# Side-chain chemistry at an antibody interface with VapC9

This site on the VapC9 PIN-like domain-containing protein from unclassified Candidatus Bathyarchaeota poses a mixed chemical problem. Hydrophobic helix surfaces lie beside charged loop and strand residues, so a binder must cover nonpolar side chains while accommodating charges of both signs.

Target sequence: MPYRVILDSNFLFLVVSTKLDIFSEIENIIPGRVQFCIADLVRKELVKLSLKKSEVGRKAEFALRLVDKCDNVKIESKDFEKVDDALVRFAGKNEVIVATSDKELRHRLRDINVPVIYVRGRSRVELEGFPLKCGG

Starting antibody Fv: VH: EVQLVESGGGLVQPGGSLRLSCAASGFPFFFRDMNWVRQAPGKGLEWVGQIENDLSGYTTHYAESVKGRFTISRDDSKNSLYLQMNSLKTEDTAVYYCARDSYDNGGLDYWGQGTTVTVSS VL: DIVMTQTPLSLSVTPGQPASISCKSSQSLVDSDGDNLLNWVLQKPGQSPQRLIYEASNRASGVPDRFSGSGSGTDFTLKISRVEAEDVGVYYCMQSLELWTFGQGTKLEIK

The two are predicted to dock like this:
Amino acid sequence: MPYRVILDSNFLFLVVSTKLDIFSEIENIIPGRVQFCIADLVRKELVKLSLKKSEVGRKAEFALRLVDKCDNVKIESKDFEKVDDALVRFAGKNEVIVATSDKELRHRLRDINVPVIYVRGRSRVELEGFPLKCGG
Amino acid sequence: EVQLVESGGGLVQPGGSLRLSCAASGFPFFFRDMNWVRQAPGKGLEWVGQIENDLSGYTTHYAESVKGRFTISRDDSKNSLYLQMNSLKTEDTAVYYCARDSYDNGGLDYWGQGTTVTVSS
Amino acid sequence: DIVMTQTPLSLSVTPGQPASISCKSSQSLVDSDGDNLLNWVLQKPGQSPQRLIYEASNRASGVPDRFSGSGSGTDFTLKISRVEAEDVGVYYCMQSLELWTFGQGTKLEIK
């Protein structure tokens, strides 16, 4: 059973900006097989941003290419629910690891015992929390 | 798995030209900066140059010994790296390696098997 | 250009004994984040080079723990705690701070 790692958009923008090899780094720190995932609402956000003729648009386009082969995870939005709130709710009900560069989101996830992957410094990822394999 | 396979080496006379290729697989090639490194017979390693990814504008950098004579290019749709060598000299005789830039500022994390270039009369 | 100087250039070691290789740079290899951008590469006979150590002290994936790197600034050391027959080859230090350059190499042989 692989560990499911969900990549958020802020993490992906950091990855693209720093040229971080997230697949290699995350696989090196997780004890077992890893399944990389992106939430459908995050992919939709990246598509919208990629239409802009700006540095952000270029980074979003690059991020979409990077995660093209990742599995999709469907996260239902509730009325007026922010993306971070939906992600915390989903991670509280599912055995997943969340990769994020957002310090506030990290603390919220850790408060409910969800393992979090984040970037330390420029070139390293770290895991906070003990991951459980994706169960049946 | 990561694979880098060089080709295009051969025998060429001084003043000639040669184009090397490197076929990449097993990683998102378009994302990675790529390098050429050479090793003359019985000698140490010498960095030749680098080409950055598309987001960085495909910027190239060269060792002084090859600047103006060598051109690095890439085709991300073919997962291929190229080295165009012009005005070749006998001191360019070497095994040429394709090598992948490490994202962690740690130099080169994967190397190909090399292709041999011999420049002699 | 940053000049990398290795000593010794050749090293003959009895199996099971330690080995130590020094690398000195012509200028500091510390970047703006405080990291030492010094790498060690091994080229075994008849093989392509392979990365051993990056950022002075981090072992690359699959490298045995008998290999260790240390040092900072301009002075760096690669140590092999107990040399094995498979460790034969040429060891290069390499700086990755700017316009990368290699040391001359240190040939490790078994007595």
């Amino acid at each position: 059973m692989p560990y499911r790692v969900i990549l958020d958009s802020n993490f992906l923008f950091l990855v693209v900006s720093t040229k971080l090899d997230i697949f290699s780094e995350i696989e090196n720190i997780i004890p077992g097989r890893v399944q990389f995932c992106i939430a459908d609402l995050v992919r939709k956000e990246l598509v919208k941003l990629s239409l802009k003729k700006s540095e952000v648009g270029r980074k979003a386009e690059f991020a979409l290419r990077l995660v093209d082969k990742c599995d999709n995870v469907k996260i239902e939005s509730k009325d007026f629910e922010k993306v971070d709130d939906a992600l915390v709710r989903f991670a509280g009900k599912n055995e997943v690891i969340v990769a994020t560069s957002d310090k506030e989101l990290r603390h919220r996830l850790r408060d409910i015992n969800v393992p979090v992957i984040y970037v330390r410094g420029r070139s390293r990822v770290e895991l906070e929390g003990f991951p459980l394999k994706c169960g049946g | 798995e990561v694979q880098l396979v060089e080709s295009g080496g051969g025998l060429v006379q001084p003043g000639g030209s040669l184009r090397l290729s490197c076929a990449a697989s097993g990683f998102p090639f378009f994302f990675r900066d790529m390098n050429w490194v050479r090793q003359a017979p019985g000698k140490g390693l010498e960095w030749v140059g680098q080409i950055e990814n598309d987001l960085s504008g495909y910027t190239t950098h060269y060792a002084e010994s090859v600047k103006g004579r060598f051109t690095i290019s890439r085709d991300d749709s073919k997962n291929s790296l190229y080295l165009q060598m012009n005005s070749l000299k006998t001191e360019d005789t070497a095994v040429y390696y394709c090598a992948r830039d490490s994202y962690d500022n740690g130099g080169l994390d994967y190397w190909g098997q090399g292709t041999t270039v011999t420049v002699s009369s | 250009d940053i000049v990398m100087t290795q000593t010794p250039l050749s090293l003959s070691v009895t199996p099971g004994q330690p080995a130590s290789i020094s690398c000195k740079s012509s200028q500091s290899l510390v970047d703006s984040d405080g990291d030492n951008l010094l790498n060690w590469v091994l080229q075994k006979p008849g093989q392509s080079p392979q990365r051993l150590i990056y950022e002075a002290s981090n072992r690359a994936s699959g490298v045995p723990d008998r290999f260790s790197g240390s040092g900072s600034g301009t002075d760096f050391t690669l140590k092999i705690s107990r040399v094995e027959a498979e460790d034969v080859g040429v060891y290069y230090c390499m700086q990755s701070l700017e316009l990368w350059t290699f040391g001359q190499g240190t040939k490790l042989e078994i007595k």

All structures and outcomes here were computed by structure prediction, and none was measured in an assay. Numbering is sequential along each chain. Antibody residues are marked VH or VL, and unmarked residues belong to the target. Each design was made from, and compared with, the best design so far.

## The polar contacts of CDR-H3 and CDR-H2

Changing VH Tyr103 to Glu reduced predicted binding. The CDR-H3 tyrosine had rested against Leu20, Asp21 and Glu25, hydrogen bonding to the last. The variant could not be placed reliably, but a carboxylate may have been unwelcome beside two acidic residues.

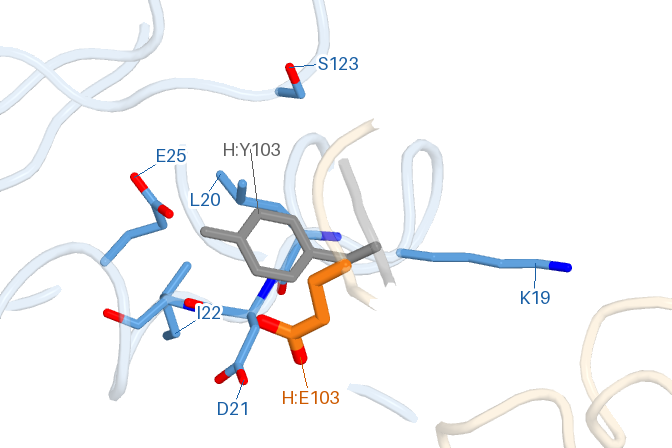
VH Tyr103 to Glu is overlaid on the earlier pose, with the old side chain gray, the new one orange, and target residues including Leu20, Asp21 and Glu25 blue. Throughout, dashed lines are the polar contacts of just the one model drawn; a bond that most other predictions lack is treated as absent in the text.

The substitution of VH Asp54 to Lys was predicted to be deleterious. In CDR-H2, the aspartate had touched Phe62 and made a backbone hydrogen bond to Arg58. The lysine's position was uncertain, though a positive charge plausibly suited this arginine-bearing helix poorly.

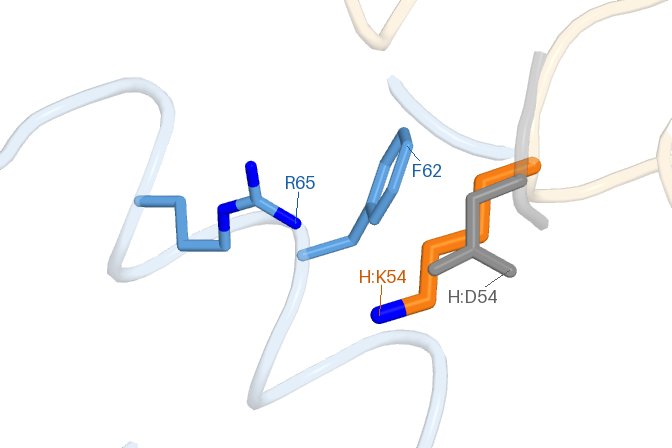
VH Asp54 to Lys is overlaid on the earlier pose beside Phe62 and Arg65.

## The helical face and Lys19

A design combining VH Phe31 to Ser with VL Asn58 to Trp had reduced predicted binding. The CDR-H1 phenylalanine had nestled among Val15, Val16, Lys19, Phe62 and Leu66, whereas the CDR-L2 asparagine only grazed Arg124. Lost hydrophobic packing was a reasonable explanation, but no dependable structure emerged and neither substitution was tried alone.

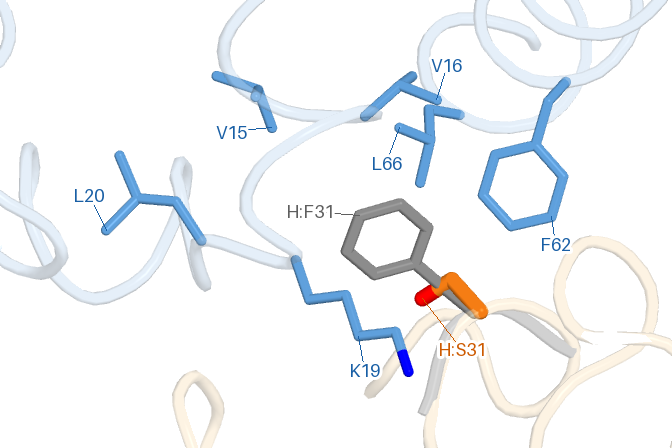
VH Phe31 to Ser is shown among Val15, Val16, Lys19, Leu20, Phe62 and Leu66.

With VH Ser56 to Arg, predicted binding was reduced. This CDR-H2 serine had hydrogen bonded to Lys19. The new arrangement was unresolved, but arginine would have brought bulk and like charge toward the lysine.

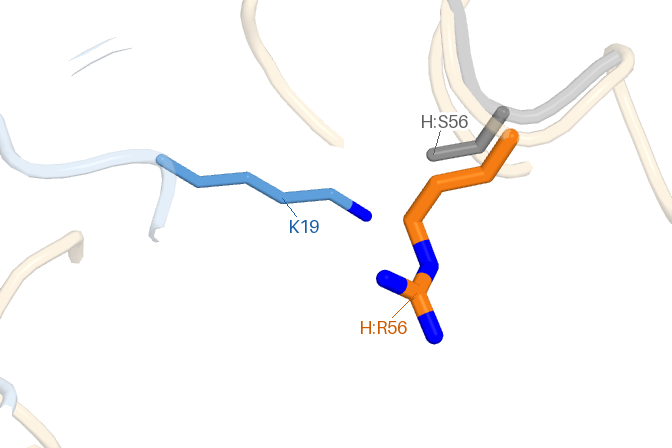
VH Ser56 to Arg is superimposed on the earlier pose near Lys19.

Together, VH Phe30 to Trp and VH Leu55 to Asp were predicted to be deleterious. The CDR-H1 phenylalanine had lain against Phe62, Arg65 and Leu66. The CDR-H2 leucine had contacted Val16, Arg58 and Phe62, with a backbone hydrogen bond to Arg58. Two neighbors of Phe62 thus changed at once, and the uncertain model could not separate their effects.

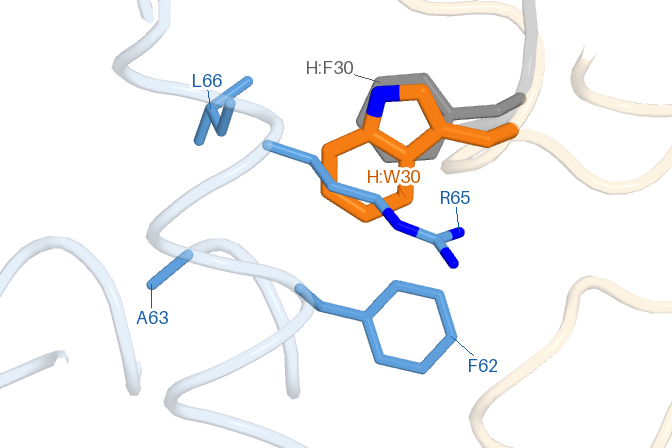
VH Phe30 to Trp appears with Phe62, Ala63, Arg65 and Leu66.

On its own, VH Phe30 to Trp reduced predicted binding. Although its contacts could not be established, the larger indole may have fitted poorly where the phenyl ring had met Phe62, Arg65 and Leu66. Aromatic character alone was apparently insufficient.

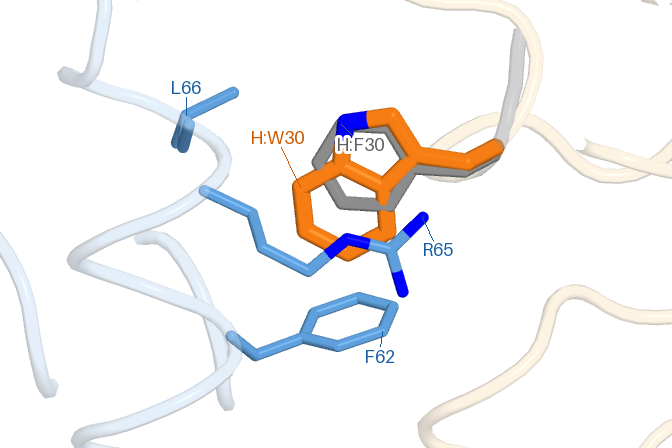
VH Phe30 to Trp is laid over the earlier pose against Phe62, Arg65 and Leu66.

Changing VH Leu55 to Phe was predicted to be deleterious. No trustworthy placement resulted. Since the side chain stayed hydrophobic, shape was the likelier cause: a rigid ring may not have matched the space that branched leucine occupied among Val16, Arg58 and Phe62.

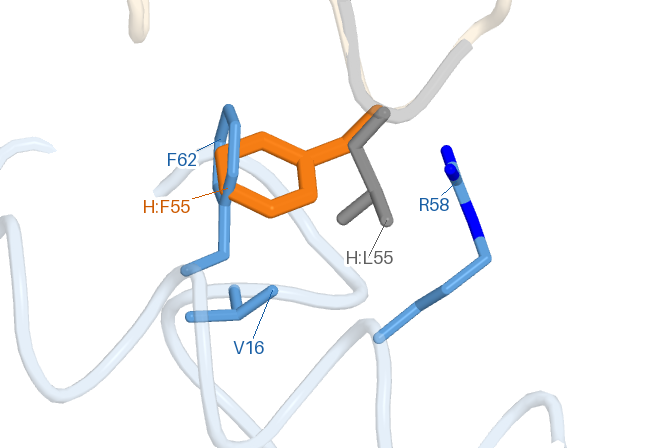
VH Leu55 to Phe is overlaid on the earlier pose with Val16, Arg58 and Phe62.

## CDR-H3 beside Leu20 and Asp21

Changing VH Tyr103 to Gly greatly improved predicted binding, and this became the best design so far. Glycine gave up the tyrosine's packing and its hydrogen bond to Glu25, only brushing Thr18 through Asp21. Meanwhile VH Arg32 gained packing against Asp21, its salt-bridge partner. These contacts hardly explained so large a gain. Removing the side chain may have relieved crowding or let CDR-H3 adopt a more suitable backbone shape.

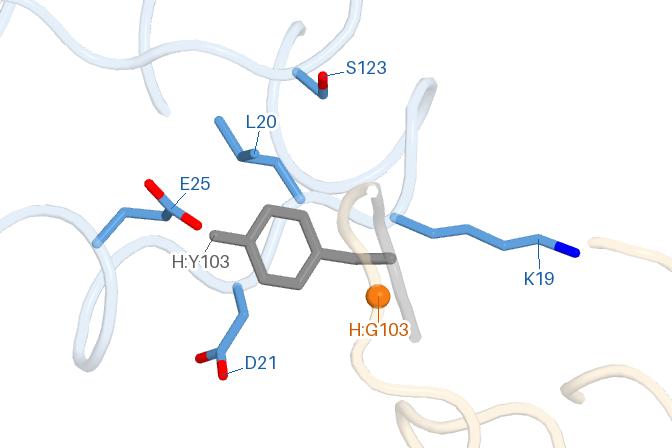
VH Tyr103 to Gly is shown near Lys19, Leu20, Asp21, Glu25 and Ser123.

## Around Phe62 and the Lys19 loop

Pairing VH Phe30 to Leu with VH Leu55 to Asp greatly reduced predicted binding. The phenylalanine had still covered Phe62, Arg65 and Leu66, while VH Leu55 had met Val16, Arg58, Lys59 and Phe62. The variant's geometry was unreliable. Losing the ring, placing a charge on a nonpolar surface, or both could have been responsible.

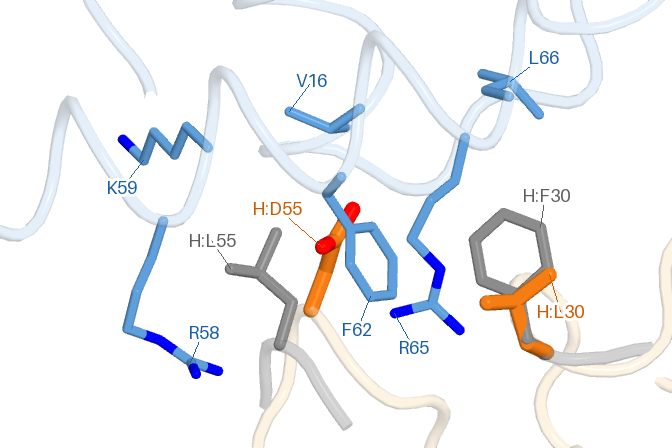
VH Phe30 to Leu and VH Leu55 to Asp are overlaid on the earlier pose near Val16, Arg58, Lys59, Phe62, Arg65 and Leu66.

VH Ser56 to Asp was predicted to be strongly deleterious. Serine's hydrogen bond to Lys19 might have suggested room for a salt bridge, but the complex could not be modelled with confidence. Opposite charge was not enough, perhaps because the short aspartate held its carboxylate in an unsuitable place.

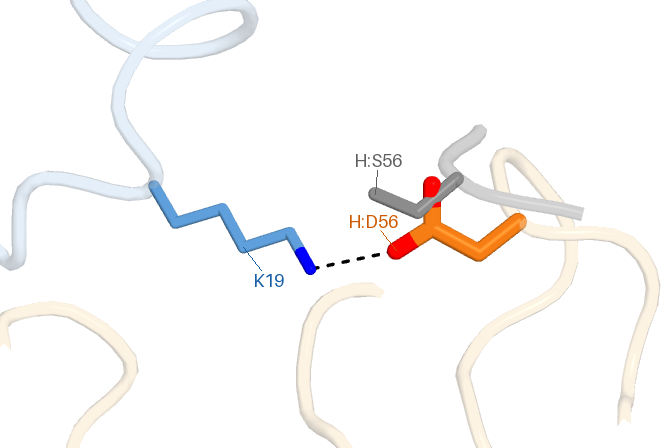
VH Ser56 to Asp is drawn beside Lys19.

After the substitution of VH Gly103 to Arg, predicted binding was greatly reduced. Glycine had only skimmed Thr18 through Asp21, and arginine's contacts remained undetermined. Tyrosine, glutamate and arginine all fared worse than glycine, suggesting that space or backbone freedom mattered more here than charge.

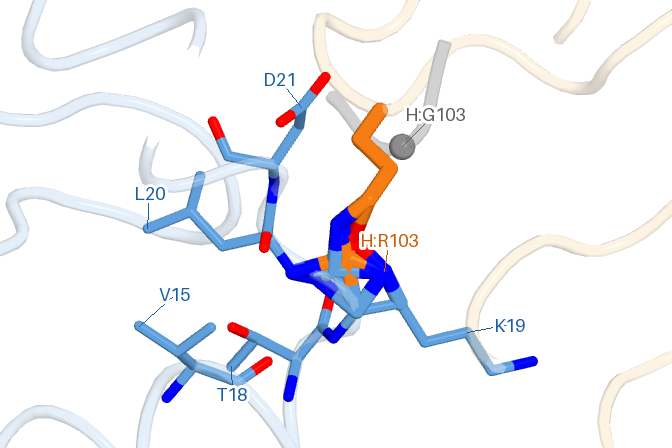
VH Gly103 to Arg appears with Val15, Thr18, Lys19, Leu20 and Asp21.

The design carrying VH Leu55 to Arg showed sharply reduced predicted binding. It had no well-defined pose, but arginine would have put positive charge where leucine had touched Arg58 and Lys59. Taken with the phenylalanine result, this suggested a preference for a moderately sized aliphatic side chain.

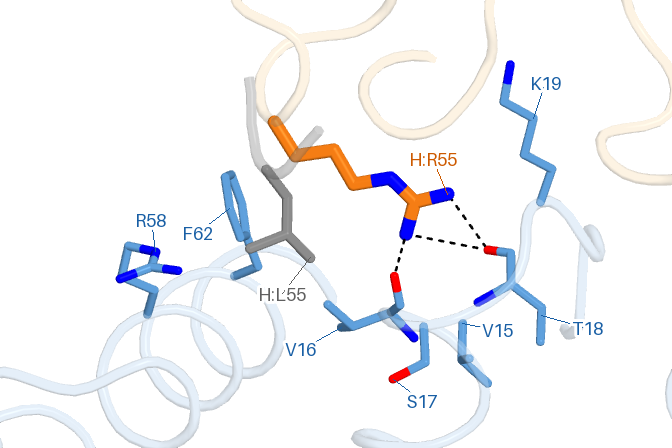
VH Leu55 to Arg is shown with target residues including Val16, Lys19, Arg58 and Phe62.

## The charged rim from Lys19 to Arg124

Combining VH Arg32 to Phe with VH Asn105 to Arg improved predicted binding, and both were carried forward. The phenylalanine kept packing against Asp21 without the former salt bridge. In CDR-H3, the arginine retained asparagine's hydrogen bonding to Ser123 and added packing there, despite approaching the like charge of Arg124. Elsewhere, VH Phe31 reached Leu20 and VH Leu55 regained its backbone hydrogen bond to Arg58, while VH Asp54 lost contact with Phe62. Neither substitution was isolated, so the credit belonged to the pair.

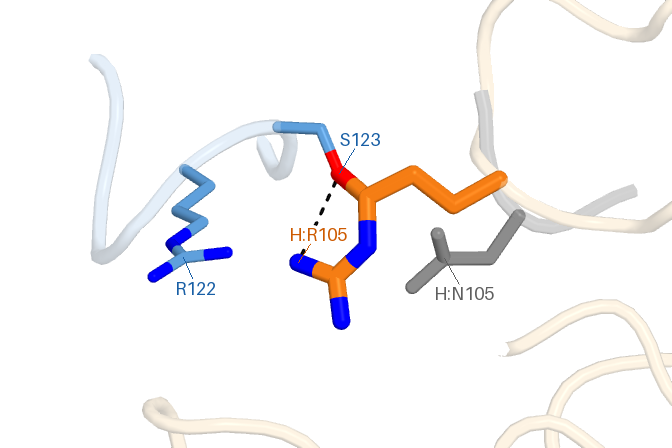
VH Asn105 to Arg is drawn next to Arg122 and Ser123.

VH Ser56 to Glu was predicted to be beneficial and joined the best design so far. Packing against Lys19 replaced the serine's hydrogen bond. VH Asp54 gained a salt bridge to Arg65, and VH Asp104 settled against Thr18 with a hydrogen bond between their backbones. In exchange, VH Glu52 lost its salt bridge to Lys19, VH Phe31 left Leu20, and VH Leu55 left Val16.

Glutamate's extra methylene may have allowed a fit unavailable to aspartate, without arginine's like charge. However, the three were tried in different backgrounds, and glutamate itself formed no modelled salt bridge with Lys19.

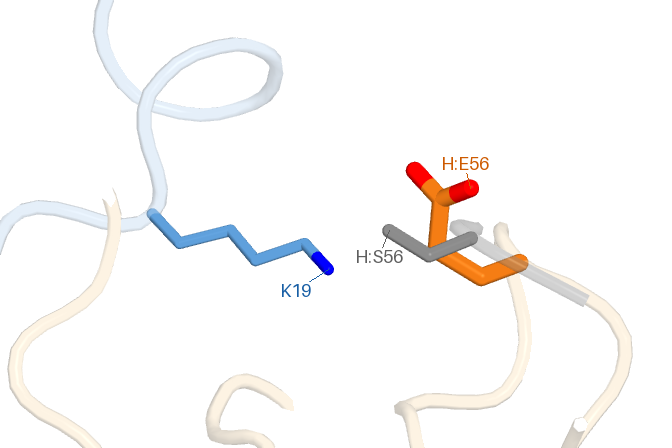
VH Ser56 to Glu is shown beside Lys19.

Changing VH Arg105 to Leu greatly reduced predicted binding. By this stage the arginine had lain against Glu25 and Ser123, forming a salt bridge with the former and a hydrogen bond to the latter's backbone. Leucine touched Arg122 and Ser123 but supplied neither polar interaction. VL Asp35 gained a salt bridge to Arg122, yet VH Glu56 left Lys19, and the backbone hydrogen bonds from VH Asp54 to Arg58 and VH Asp104 to Thr18 disappeared. Arginine's reach and polar tip may therefore have steadied the wider interface.

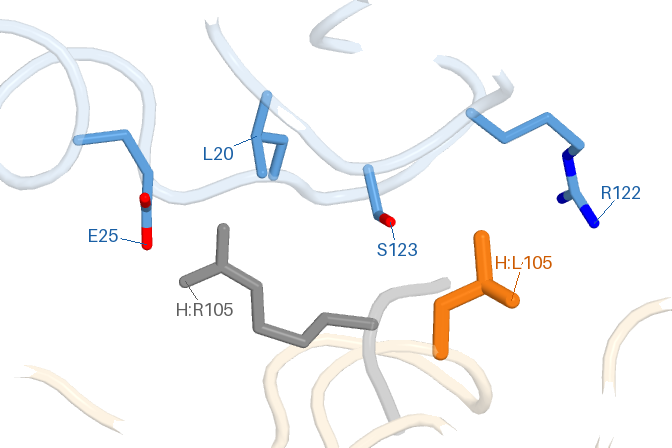
VH Arg105 to Leu appears with Leu20, Glu25, Arg122 and Ser123.

## The whole interface

The best design overall carried VH Arg32 to Phe, VH Ser56 to Glu, VH Tyr103 to Gly and VH Asn105 to Arg. Its predicted binding was greatly improved over the start, and its interface was modelled with confidence.

Final sequence: VH: EVQLVESGGGLVQPGGSLRLSCAASGFPFFFFDMNWVRQAPGKGLEWVGQIENDLEGYTTHYAESVKGRFTISRDDSKNSLYLQMNSLKTEDTAVYYCARDSGDRGGLDYWGQGTTVTVSS VL: DIVMTQTPLSLSVTPGQPASISCKSSQSLVDSDGDNLLNWVLQKPGQSPQRLIYEASNRASGVPDRFSGSGSGTDFTLKISRVEAEDVGVYYCMQSLELWTFGQGTKLEIK

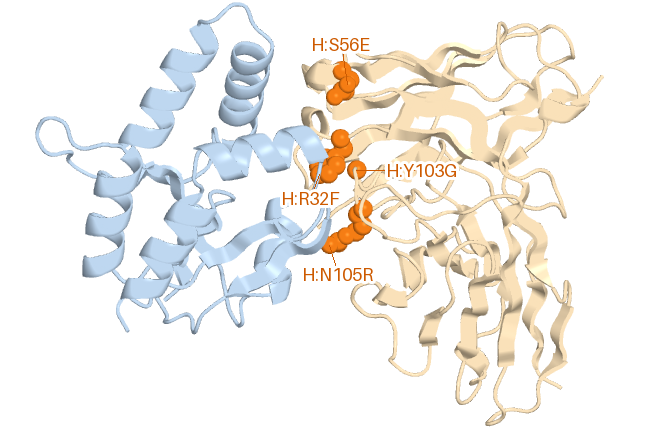
The final complex shows the target in pale blue and the antibody in pale orange, with side chains that differ from the start as orange spheres.

The predictions favored hydrophobic cover around Phe62 and Leu66, supplied by VH Phe30, VH Phe31 and VH Leu55, although VH Phe31 was never varied alone. Around that patch they favored VH Asp54 toward Arg58 and Arg65, VH Glu56 against Lys19, a minimal residue in VH Gly103, and VH Arg105 reaching Glu25 and Ser123. VH Phe32 against Asp21 was supported only as part of a pair.

Salt bridges at untested positions completed the model: VH Asp33 with Lys19, VH Arg100 with Asp21, VH Asp104 and VL Asp33 with Arg122, and VL Glu55 with Arg124.

The predictions disfavored larger side chains at VH positions 30 and 55, positive charge at VH 54 through 56, aspartate at VH 56, bulky or charged residues at VH 103, and leucine at VH 105. Overall, they favored hydrophobicity and complementary charge where side-chain length and shape also appeared to fit.